The target is a bacterial aspartyl protease with the sequence: MGRVVTEATIENLKDLWDAERGMLPPEKVRRITVPDALVDTGATLLSLPTRLIRQLGLSPRRTRKVISSTGVAEATVYEAVRLTIQDRDCTTDVMEVPDDVPVLIGQLPLENLDLVVDLRARRLTGNPAHGGEQVFELY

The starting design is a minibinder of 64 residues: DIDDDRFLRRFKDYMRRKYGDDYYDRYVDYFDADEFEDEEAFYRRYRYYRDDPEFRRIFREAFR

Computed backbone of the complex, before any changes:
């Protein structure tokens, strides 16, 4: 199976805020680095297994109906995180998945980071339409 | 030497009173006891509290 994986760093956004204002030392920001997050263009959001959500100290926001490759389900959406892939970062919501599901990088995080899937190389690359630079189209 | 239990109780009371339960719950376990042994080192790492007179008083009393 032609899997595309990537290193991804995920950080608690509230902790980052507190670190910026000096309430928390930067080294105590709750963060994880996943060496093999799975790129899944059939997913919409960034998905994290429950154990990583707890490790990051994230709070639930709402339960949503989601459409995946396996059908319609209900999932808990958690507060937003900072996601970093290949030195690009964005703020994005988190969908909870069971602990036996890998971290999934869905379509919205990829668009926010302006990364595309290169299926021949089995990796993420910068968007060729933007010269490989992180660019957001307005209009 | 600092009485960790007494300082932590006063610190918890202060944090809960000033910032509410949500902030207290987030940070109650972040502070290590040895971070309080050097006041100037503490304020270099936790700069926010340097300008808080009540926090400074609580800190100083814990070292007595």
């Amino acid at each position: 199976m032609g899997r595309v994986v990537t290193e991804a760093t995920i950080e608690n956004l509230k902790d980052l805020w507190d670190a910026e204002r000096g309430m928390l030392p930067p080294e105590k920001v709750r963060r994880i680095t996943v060496p093999d997050a799975l790129v899944d263009t059939g997913a919409t959001l960034l998905s994290l297994p429950t154990r990583l959500i707890r490790q990051l100290g994230l709070s639930p926001r709402r339960t949503r109906k989601v459409i995946s490759s396996t059908g319609v389900a209900e999932a808990t959406v958690y507060e937003a995180v900072r996601l970093t892939i290949q030195d690009r970062d964005c703020t994005t919501d988190v969908m909870e998945v069971p602990d036996d599901v890998p971290v999934l990088i869905g379509q919205l995080p990829l668009e926010n980071l302006d990364l595309v899937v290169d299926l021949r190389a089995r990796r993420l690359t910068g968007n060729p339409a933007h010269g490989g630079e992180q660019v957001f189209e307005l209009y | 030497d600092i009485d960790d239990d007494r300082f932590l109780r006063r610190f918890k009371d202060y944090m809960r009173r000033k910032y509410g339960d949500d902030y207290y719950d987030r940070y109650v376990d972040y502070f290590d006891a040895d971070e309080f042994e050097d006041e100037e080192a503490f304020y270099r790492r936790y700069r926010y509290y340097r300008d808080d007179p009540e926090f400074r008083r609580i800190f100083r009393e814990a070292f007595r």

The site centres on a target loop, G22 to P25, which offers exposed backbone and the nonpolar side chains of M23, L24 and P25. Charged target residues flank it: K14, D15, D18 and R21 before, and E27, K28 and R30 after. The starting binder meets this surface mainly through residues 23 to 35 and 45 to 49. All structures, contacts and outcomes here come from prediction, and no affinity has been measured. Each design is made from, and compared with, the best one so far, called the current lead.

If the starting binder undergoes R26D, its complex with the target is predicted to form far less readily. Binder R26, in helix 2, makes a salt bridge with target D18 while lying near the like charges of K14 and R21. Aspartate might suit those two neighbours, but the variant has no reliable bound pose. In this sequence, losing the bridge may outweigh any relief from repulsion. The starting design remains the current lead.

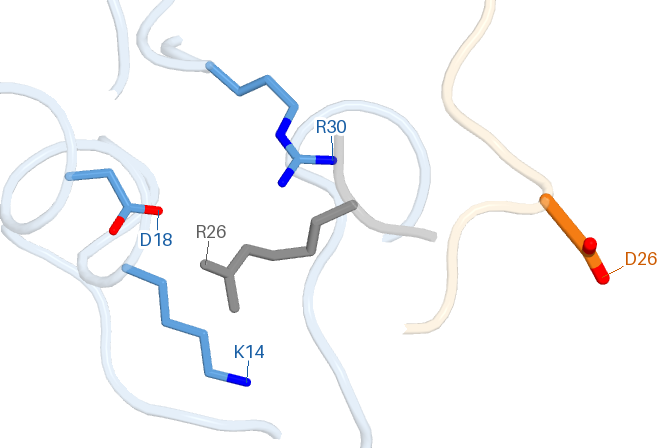
R26D is overlaid on the earlier pose, with the old side chain gray, the new one orange, and target K14, D18 and R30 blue. In every panel, a dashed line is a polar contact in that particular model; only those that persist from model to model count as bonds in the text.

Set against the current lead, the design with Y30R and Y48A is predicted to bind tighter. In helix 2, binder Y30 hydrogen-bonds to target D15, and arginine turns this into a salt bridge, although it sits near the target's own R30. In the binder loop, A48 keeps the tyrosine's backbone hydrogen bond to target G22 and its packing against G22 and M23, so the ring appears dispensable. Binder Y46 also gains contact with target L24. Neither substitution can be credited alone, and both are carried forward.

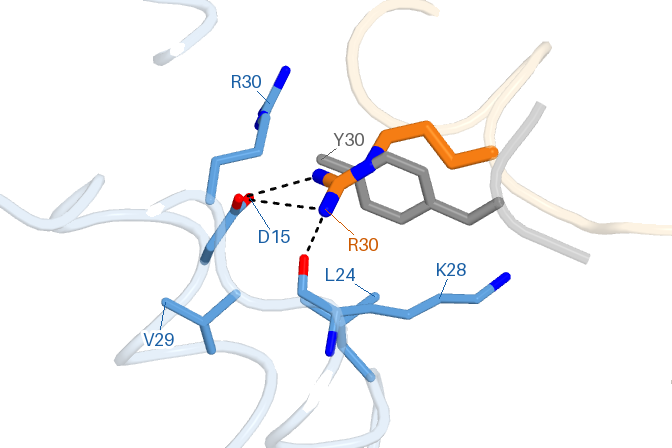
Y30R is shown beside target D15, L24, K28 and R30.

If R30H and R45Y are made, binding is expected to be much poorer. Binder R30 pairs with target D15, while R45, in helix 4, rests on target P25 and pairs with E27. Tyrosine is neutral and histidine mostly so, which puts both salt bridges at risk and may explain why no convincing complex emerges. The current lead stands.

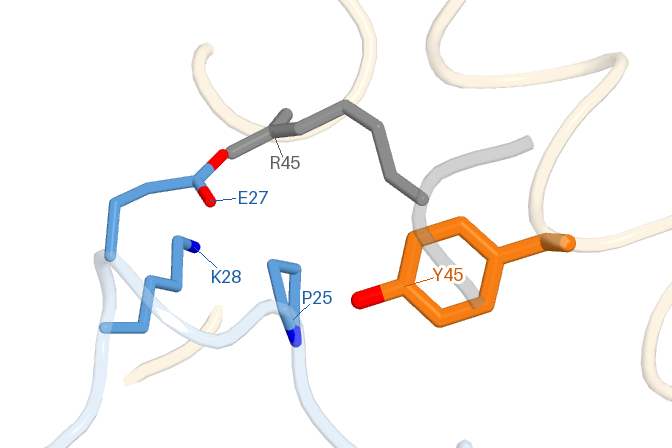
R45Y is overlaid on the earlier pose near target P25, E27 and K28.

Should M15W, R26E and R47T be adopted, the target is predicted to be held far more weakly. Binder M15, in helix 1, only grazes target M23, and R26 bridges to target D18. The binder's loop residue R47 hydrogen-bonds to the backbone of target E20, lies against G22 and pairs with it backbone to backbone. The variant cannot be placed with confidence, so the effects of added bulk and two lost arginines cannot be separated. The design is set aside.

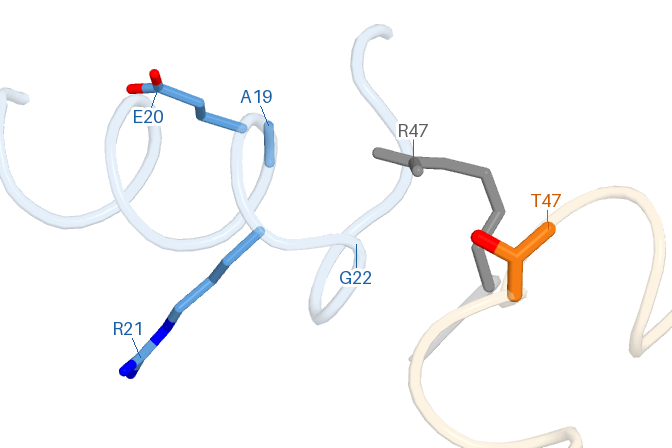
R47T is overlaid on the earlier pose near target E20, R21 and G22.

With Y23K and R47N, the modelled complex forms far less readily. Binder Y23, in a loop, lies against target M23, a nonpolar partner that probably suits a ring better than a charged lysine. Asparagine at binder position 47 may also be too short to reach the backbone of target E20. No dependable pose is available to check either idea, and neither substitution is kept.

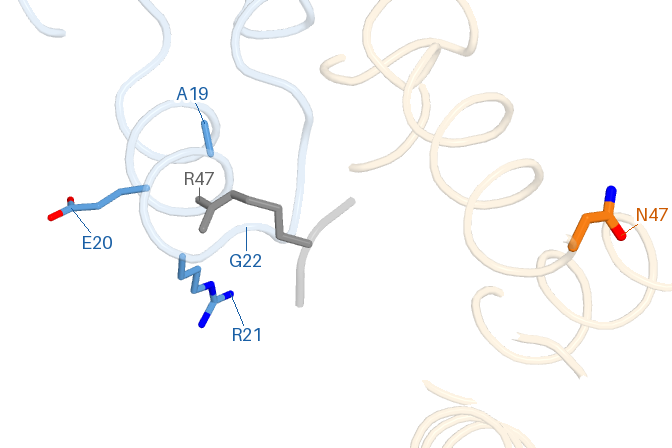
R47N is overlaid on the earlier pose beside target A19 through G22.

The R47M design is predicted to bind much more weakly than the current lead. Methionine retains a long, flexible side chain and could still make the main-chain bond to target G22, but it lacks arginine's charge and side-chain hydrogen-bond donors. Its failure to settle on the target suggests that the bond to the E20 backbone matters in this background. The binder keeps R47.

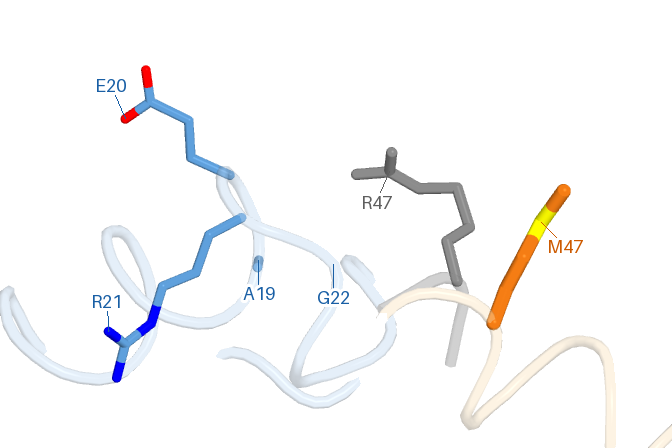
R47M is overlaid on the earlier pose near target E20 and G22.

If Y49M is made, computed binding is far poorer. Binder Y49 sits in the loop and presses against target M23. Methionine is also hydrophobic, yet it yields no well-defined complex. A plausible reading is that M23 needs a broad, rigid aromatic face here, which a flexible chain cannot supply. The substitution is dropped.

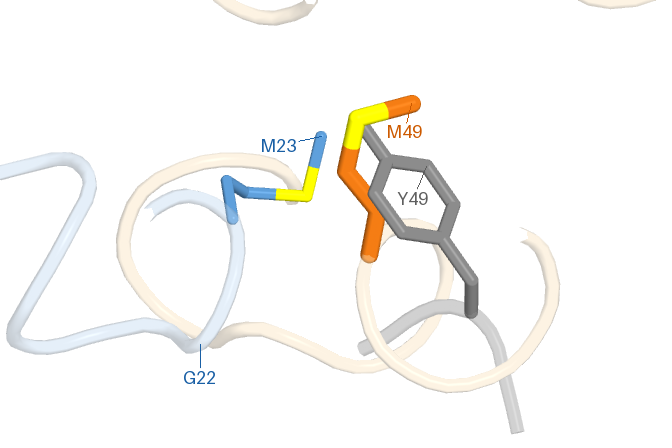
Y49M is overlaid on the earlier pose beside target G22 and M23.

Should the binder take R30W, R45I and R47L, it is expected to hold the target much more weakly. The three arginines reach target D15, E27 and the backbone of E20, respectively. Hydrophobic replacements cannot form salt bridges and are poor partners for such polar groups, which may be why the binder's position becomes uncertain. The current lead is unchanged.

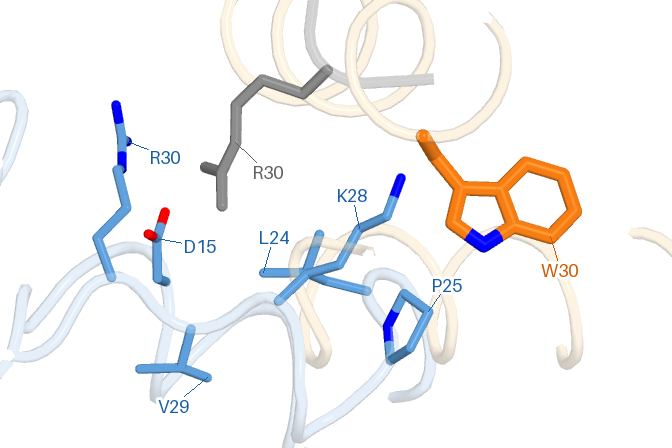
R30W is overlaid on the earlier pose near target D15, L24, K28 and R30.

If the binder undergoes D4Y, the complex is predicted to form more readily. Position 4 lies in helix 1, and neither aspartate nor tyrosine makes a steady contact with the target there. The gain belongs to this single substitution, but the contacts do not explain it. D4Y joins the current lead.

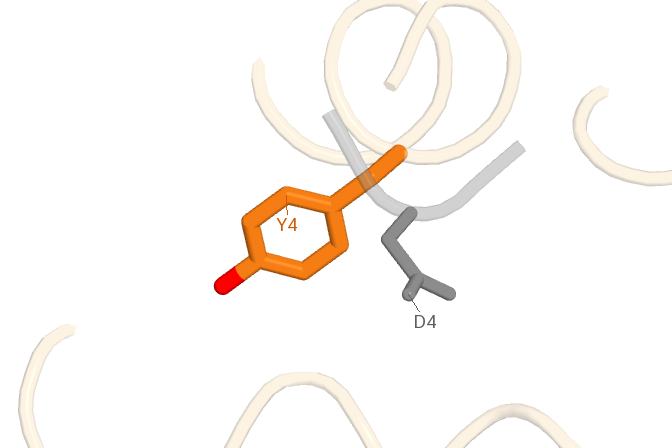
D4Y is shown with no target residue close enough to be drawn.

Compared with the current lead, the design with Y19E, F31I and R45E is predicted to bind far more weakly. Binder Y19, in helix 1, leans on target M23, and the loop residue F31 just brushes target K28. Binder R45 pairs with target E27. No reliable pose results, possibly because one new glutamate faces a nonpolar side chain and the other faces a like charge. All three are discarded.

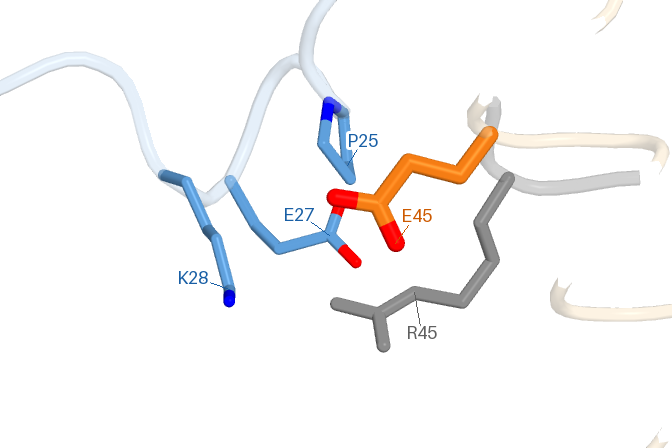
R45E is overlaid on the earlier pose near target P25, E27 and K28.

If R47Y is made, binding is expected to be much poorer. Binder R47 lies along target G22 and reaches the backbone of E20, whereas the tyrosine variant finds no clear placement. Tyrosine can donate a hydrogen bond, but its rigid ring may fit this turn of the target badly. The current lead stays as it is.

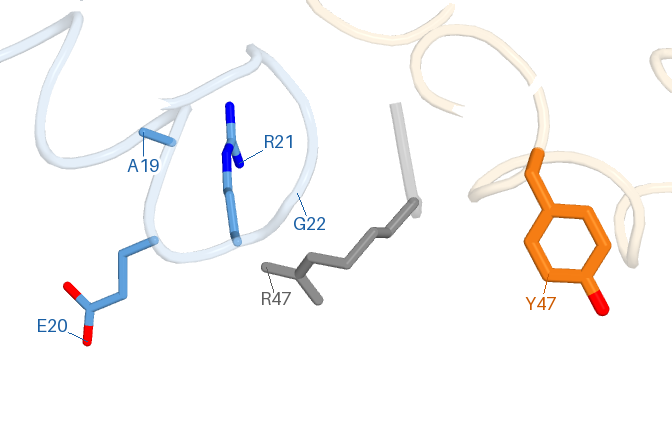
R47Y is overlaid on the earlier pose beside target E20, R21 and G22.

Should R30W and R47Y be adopted together, the predicted hold on the target is far weaker. Tryptophan could in principle cover target L24, as binder R30 now does, but it gives up the charge that pairs with target D15. It does not rescue the tyrosine substitution, and with the pose unresolved its own effect is unknown. Neither is retained.

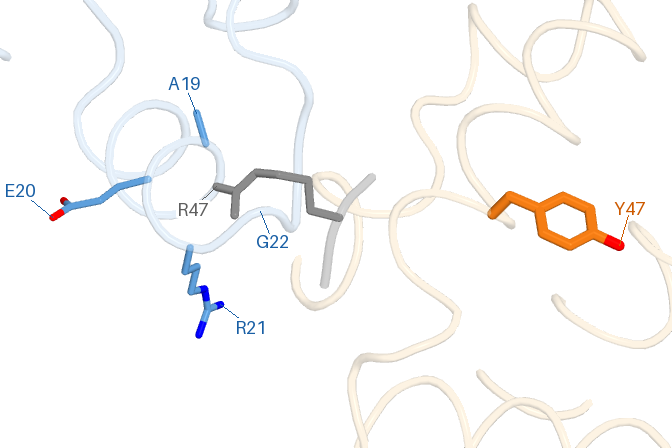
R47Y is overlaid on the earlier pose near target A19 through G22.

If the binder undergoes R26E, R47T and Y49F, its complex is predicted to form more readily. Binder E26 has no steady contact, so both the bridge to target D18 and the repulsion from R21 disappear. Binder T47 keeps only the backbone bond to target G22, and F49 touches target M23 lightly. Elsewhere, binder Y23 gains packing against target K14 and a hydrogen bond to D18, and binder Y24 bonds to target R21. Binder R30 loses its packing on target L24 and a backbone bond to K28, and binder D32 loses its bridge to that lysine.

R26E and R47T fare badly in the earlier design that includes M15W and lacks D4Y and Y49F, so their effect seems to depend on the surrounding sequence. Here binder Y23 may compensate by taking over target D18. All three substitutions are carried forward.

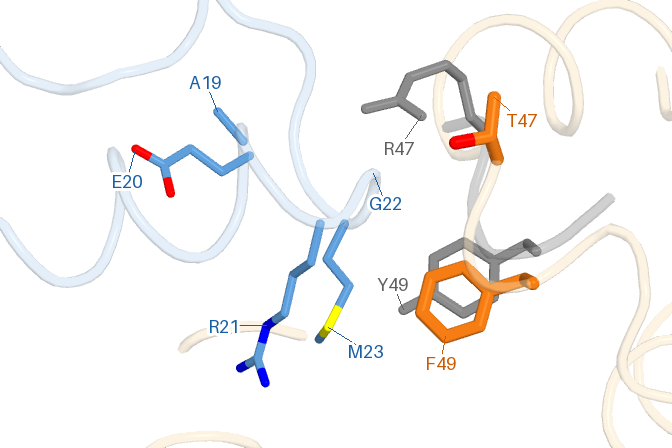
R47T and Y49F are shown with target E20, R21, G22 and M23.

The design with M15W and F63L is predicted to bind much more weakly than the current lead. Binder M15 scarcely reaches target M23, and F63, in helix 5, has no steady target contact. These contacts do little to explain why a dependable pose is lost, though a change in the binder's internal packing is possible. This pair is set aside.

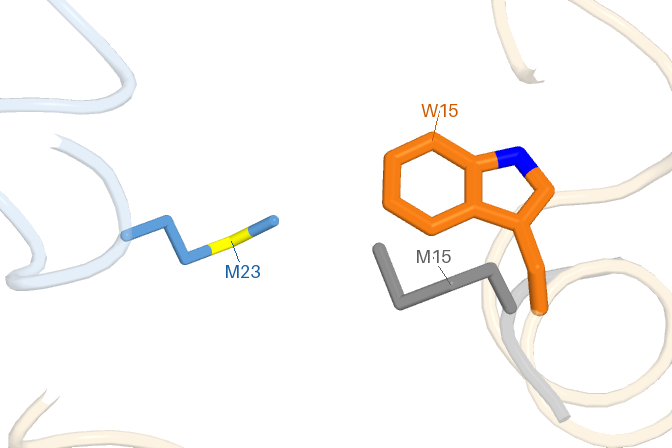
M15W is overlaid on the earlier pose beside target M23.

If M15W, V28R and R64Q are made, binding is expected to be better. The larger W15 packs against target M23, which methionine only grazes. Binder positions 28, in helix 2, and 64, at the chain's end, make no steady target contact before or after. Binder Y23 and Y27 gain packing on target D18, and E26 forms a salt bridge with target K14, while binder Y24 loses its contacts with target R21 and M23. The tryptophan plausibly helps, but its earlier appearances show that it is no guarantee. All three enter the current lead.

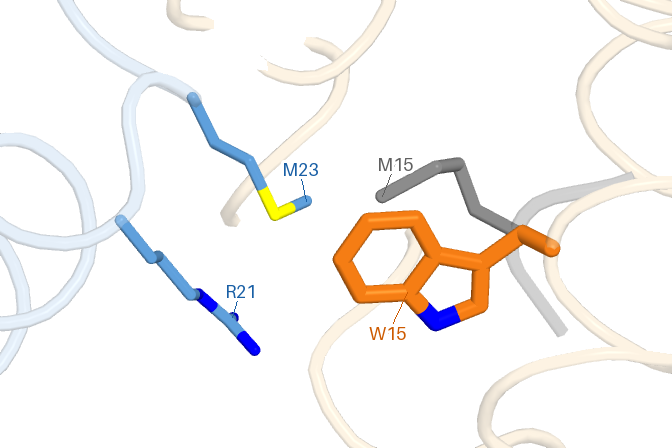
M15W is shown with target R21 and M23.

Should D32W and Y46Q be adopted, the target is predicted to be held far more weakly. Both binder loop residues engage target K28, D32 by a salt bridge and Y46 by a hydrogen bond, and the Y46 ring also spans target M23, L24 and P25. Removing the charge and the ring together probably undermines this part of the interface, and no trustworthy pose remains. Neither substitution is kept.

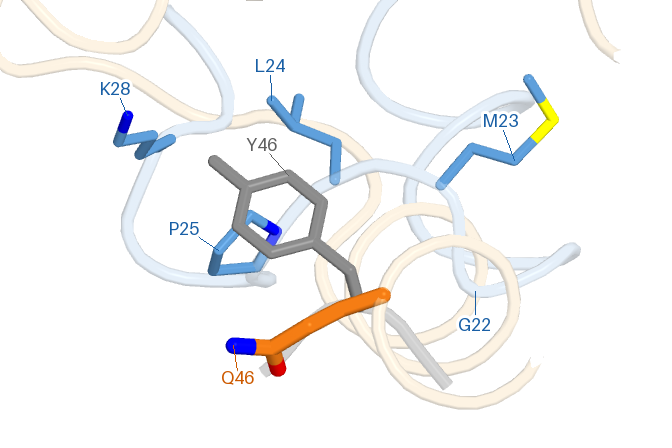
Y46Q is overlaid on the earlier pose near target M23, L24, P25 and K28.

With Y23D, E26D and Y27L, the modelled complex forms less readily. Binder D23 still touches target K14 but loses the tyrosine's packing and hydrogen bond with D18. Binder D26 keeps the glutamate's bridges to target K14 and R30, but lies near the like charges of D15 and D18 instead of E79. In helix 2, L27 merely grazes target M23, whereas Y27 covers D18 and M23 and bonds to the M23 backbone. Lost aromatic contact and added repulsion may both contribute. The current lead stands.

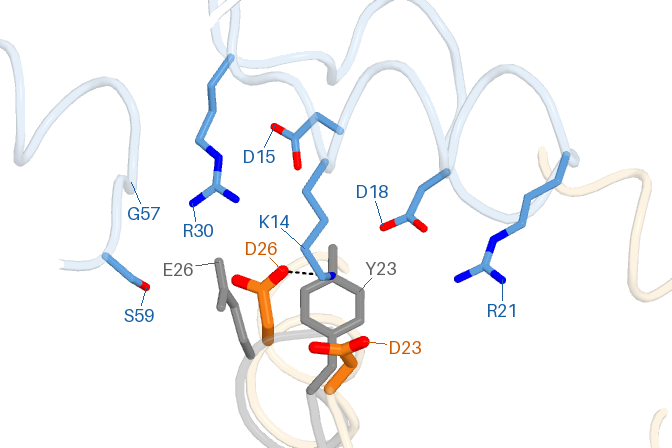
E26D and Y23D are shown with target K14, D15, D18, R21 and R30.

Against the current lead, the design with R45Y and Y46L is predicted to bind far more weakly. Binder R45 and Y46 both rest on target P25, while making a salt bridge to E27 and a hydrogen bond to K28, respectively. The replacements offer nonpolar surface but are unlikely to reproduce those polar links, which may account for the lack of a settled pose. Both are dropped.

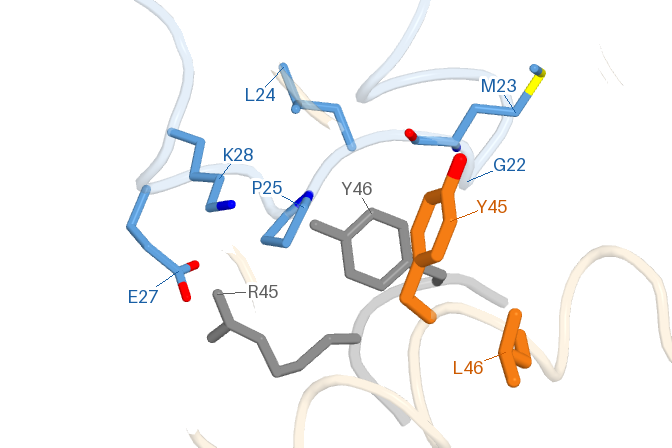
R45Y and Y46L are overlaid on the earlier pose near target L24, P25, E27 and K28.

If R30Y, E35D and R45M are made, computed binding is much poorer. The binder loses the positive charges that pair with target D15 and E27, and the acid in helix 3 that reaches target K28 is shortened. The variant has no reliable placement, plausibly because several salt bridges are disturbed at once. None of the substitutions is retained.

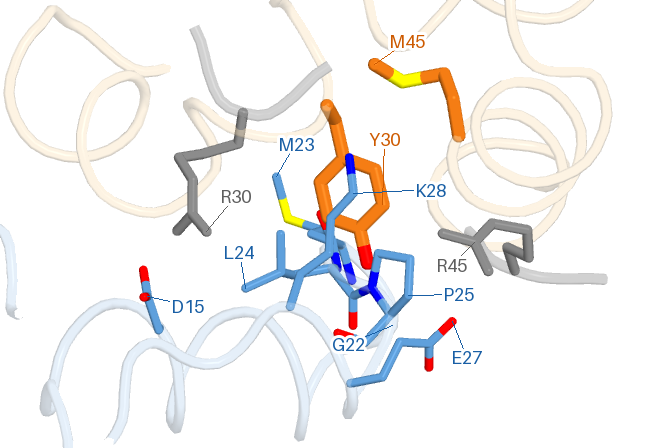
R30Y and R45M are overlaid on the earlier pose near target D15, P25, E27 and K28.

The best design overall carries D4Y, M15W, R26E, V28R, Y30R, R47T, Y48A, Y49F and R64Q. Its interface is modelled with confidence, and it is predicted to bind far better than the starting design.

Its sequence is: DIDYDRFLRRFKDYWRRKYGDDYYDEYRDRFDADEFEDEEAFYRRYTAFRDDPEFRRIFREAFQ

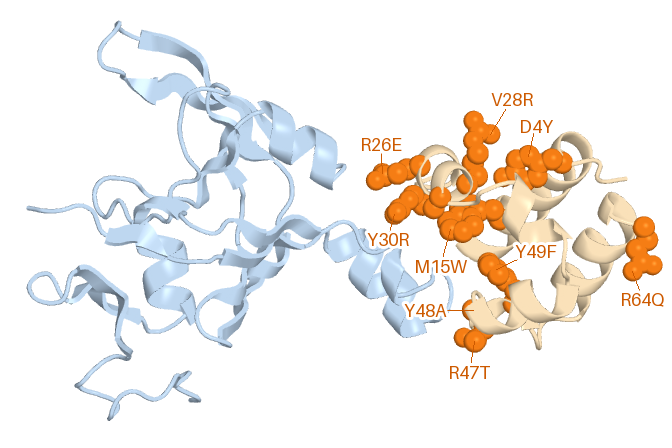
The final complex is shown with the target pale blue, the binder pale orange, and side chains that differ from the start as orange spheres.

For this target, the predictions favor a binder that surrounds the nonpolar loop with aromatic side chains. Binder W15, Y19, Y27, Y46 and F49 gather around target M23, with Y46 extending over L24 and P25, while binder Y23 and Y27 cover target D18. Binder positions 47 and 48 hold target G22 through their backbones, and small residues can serve there, although threonine at 47 is favored only in combination with other substitutions.

Around this centre, the predictions favor complementary charges. Binder arginines at 30 and 45 pair with target D15 and E27, and binder acids at 32 and 35 pair with target K28. In the final sequence, binder E26 also bridges to target K14 and R30.

The clearest things to avoid, each tested alone in an earlier lead, are methionine or tyrosine at binder position 47, methionine at 49, and aspartate in place of R26. Designs that give up binder R30, R45, or the tyrosines at 19, 23, 27 or 46 are also predicted to bind worse, though that evidence comes only from combined substitutions.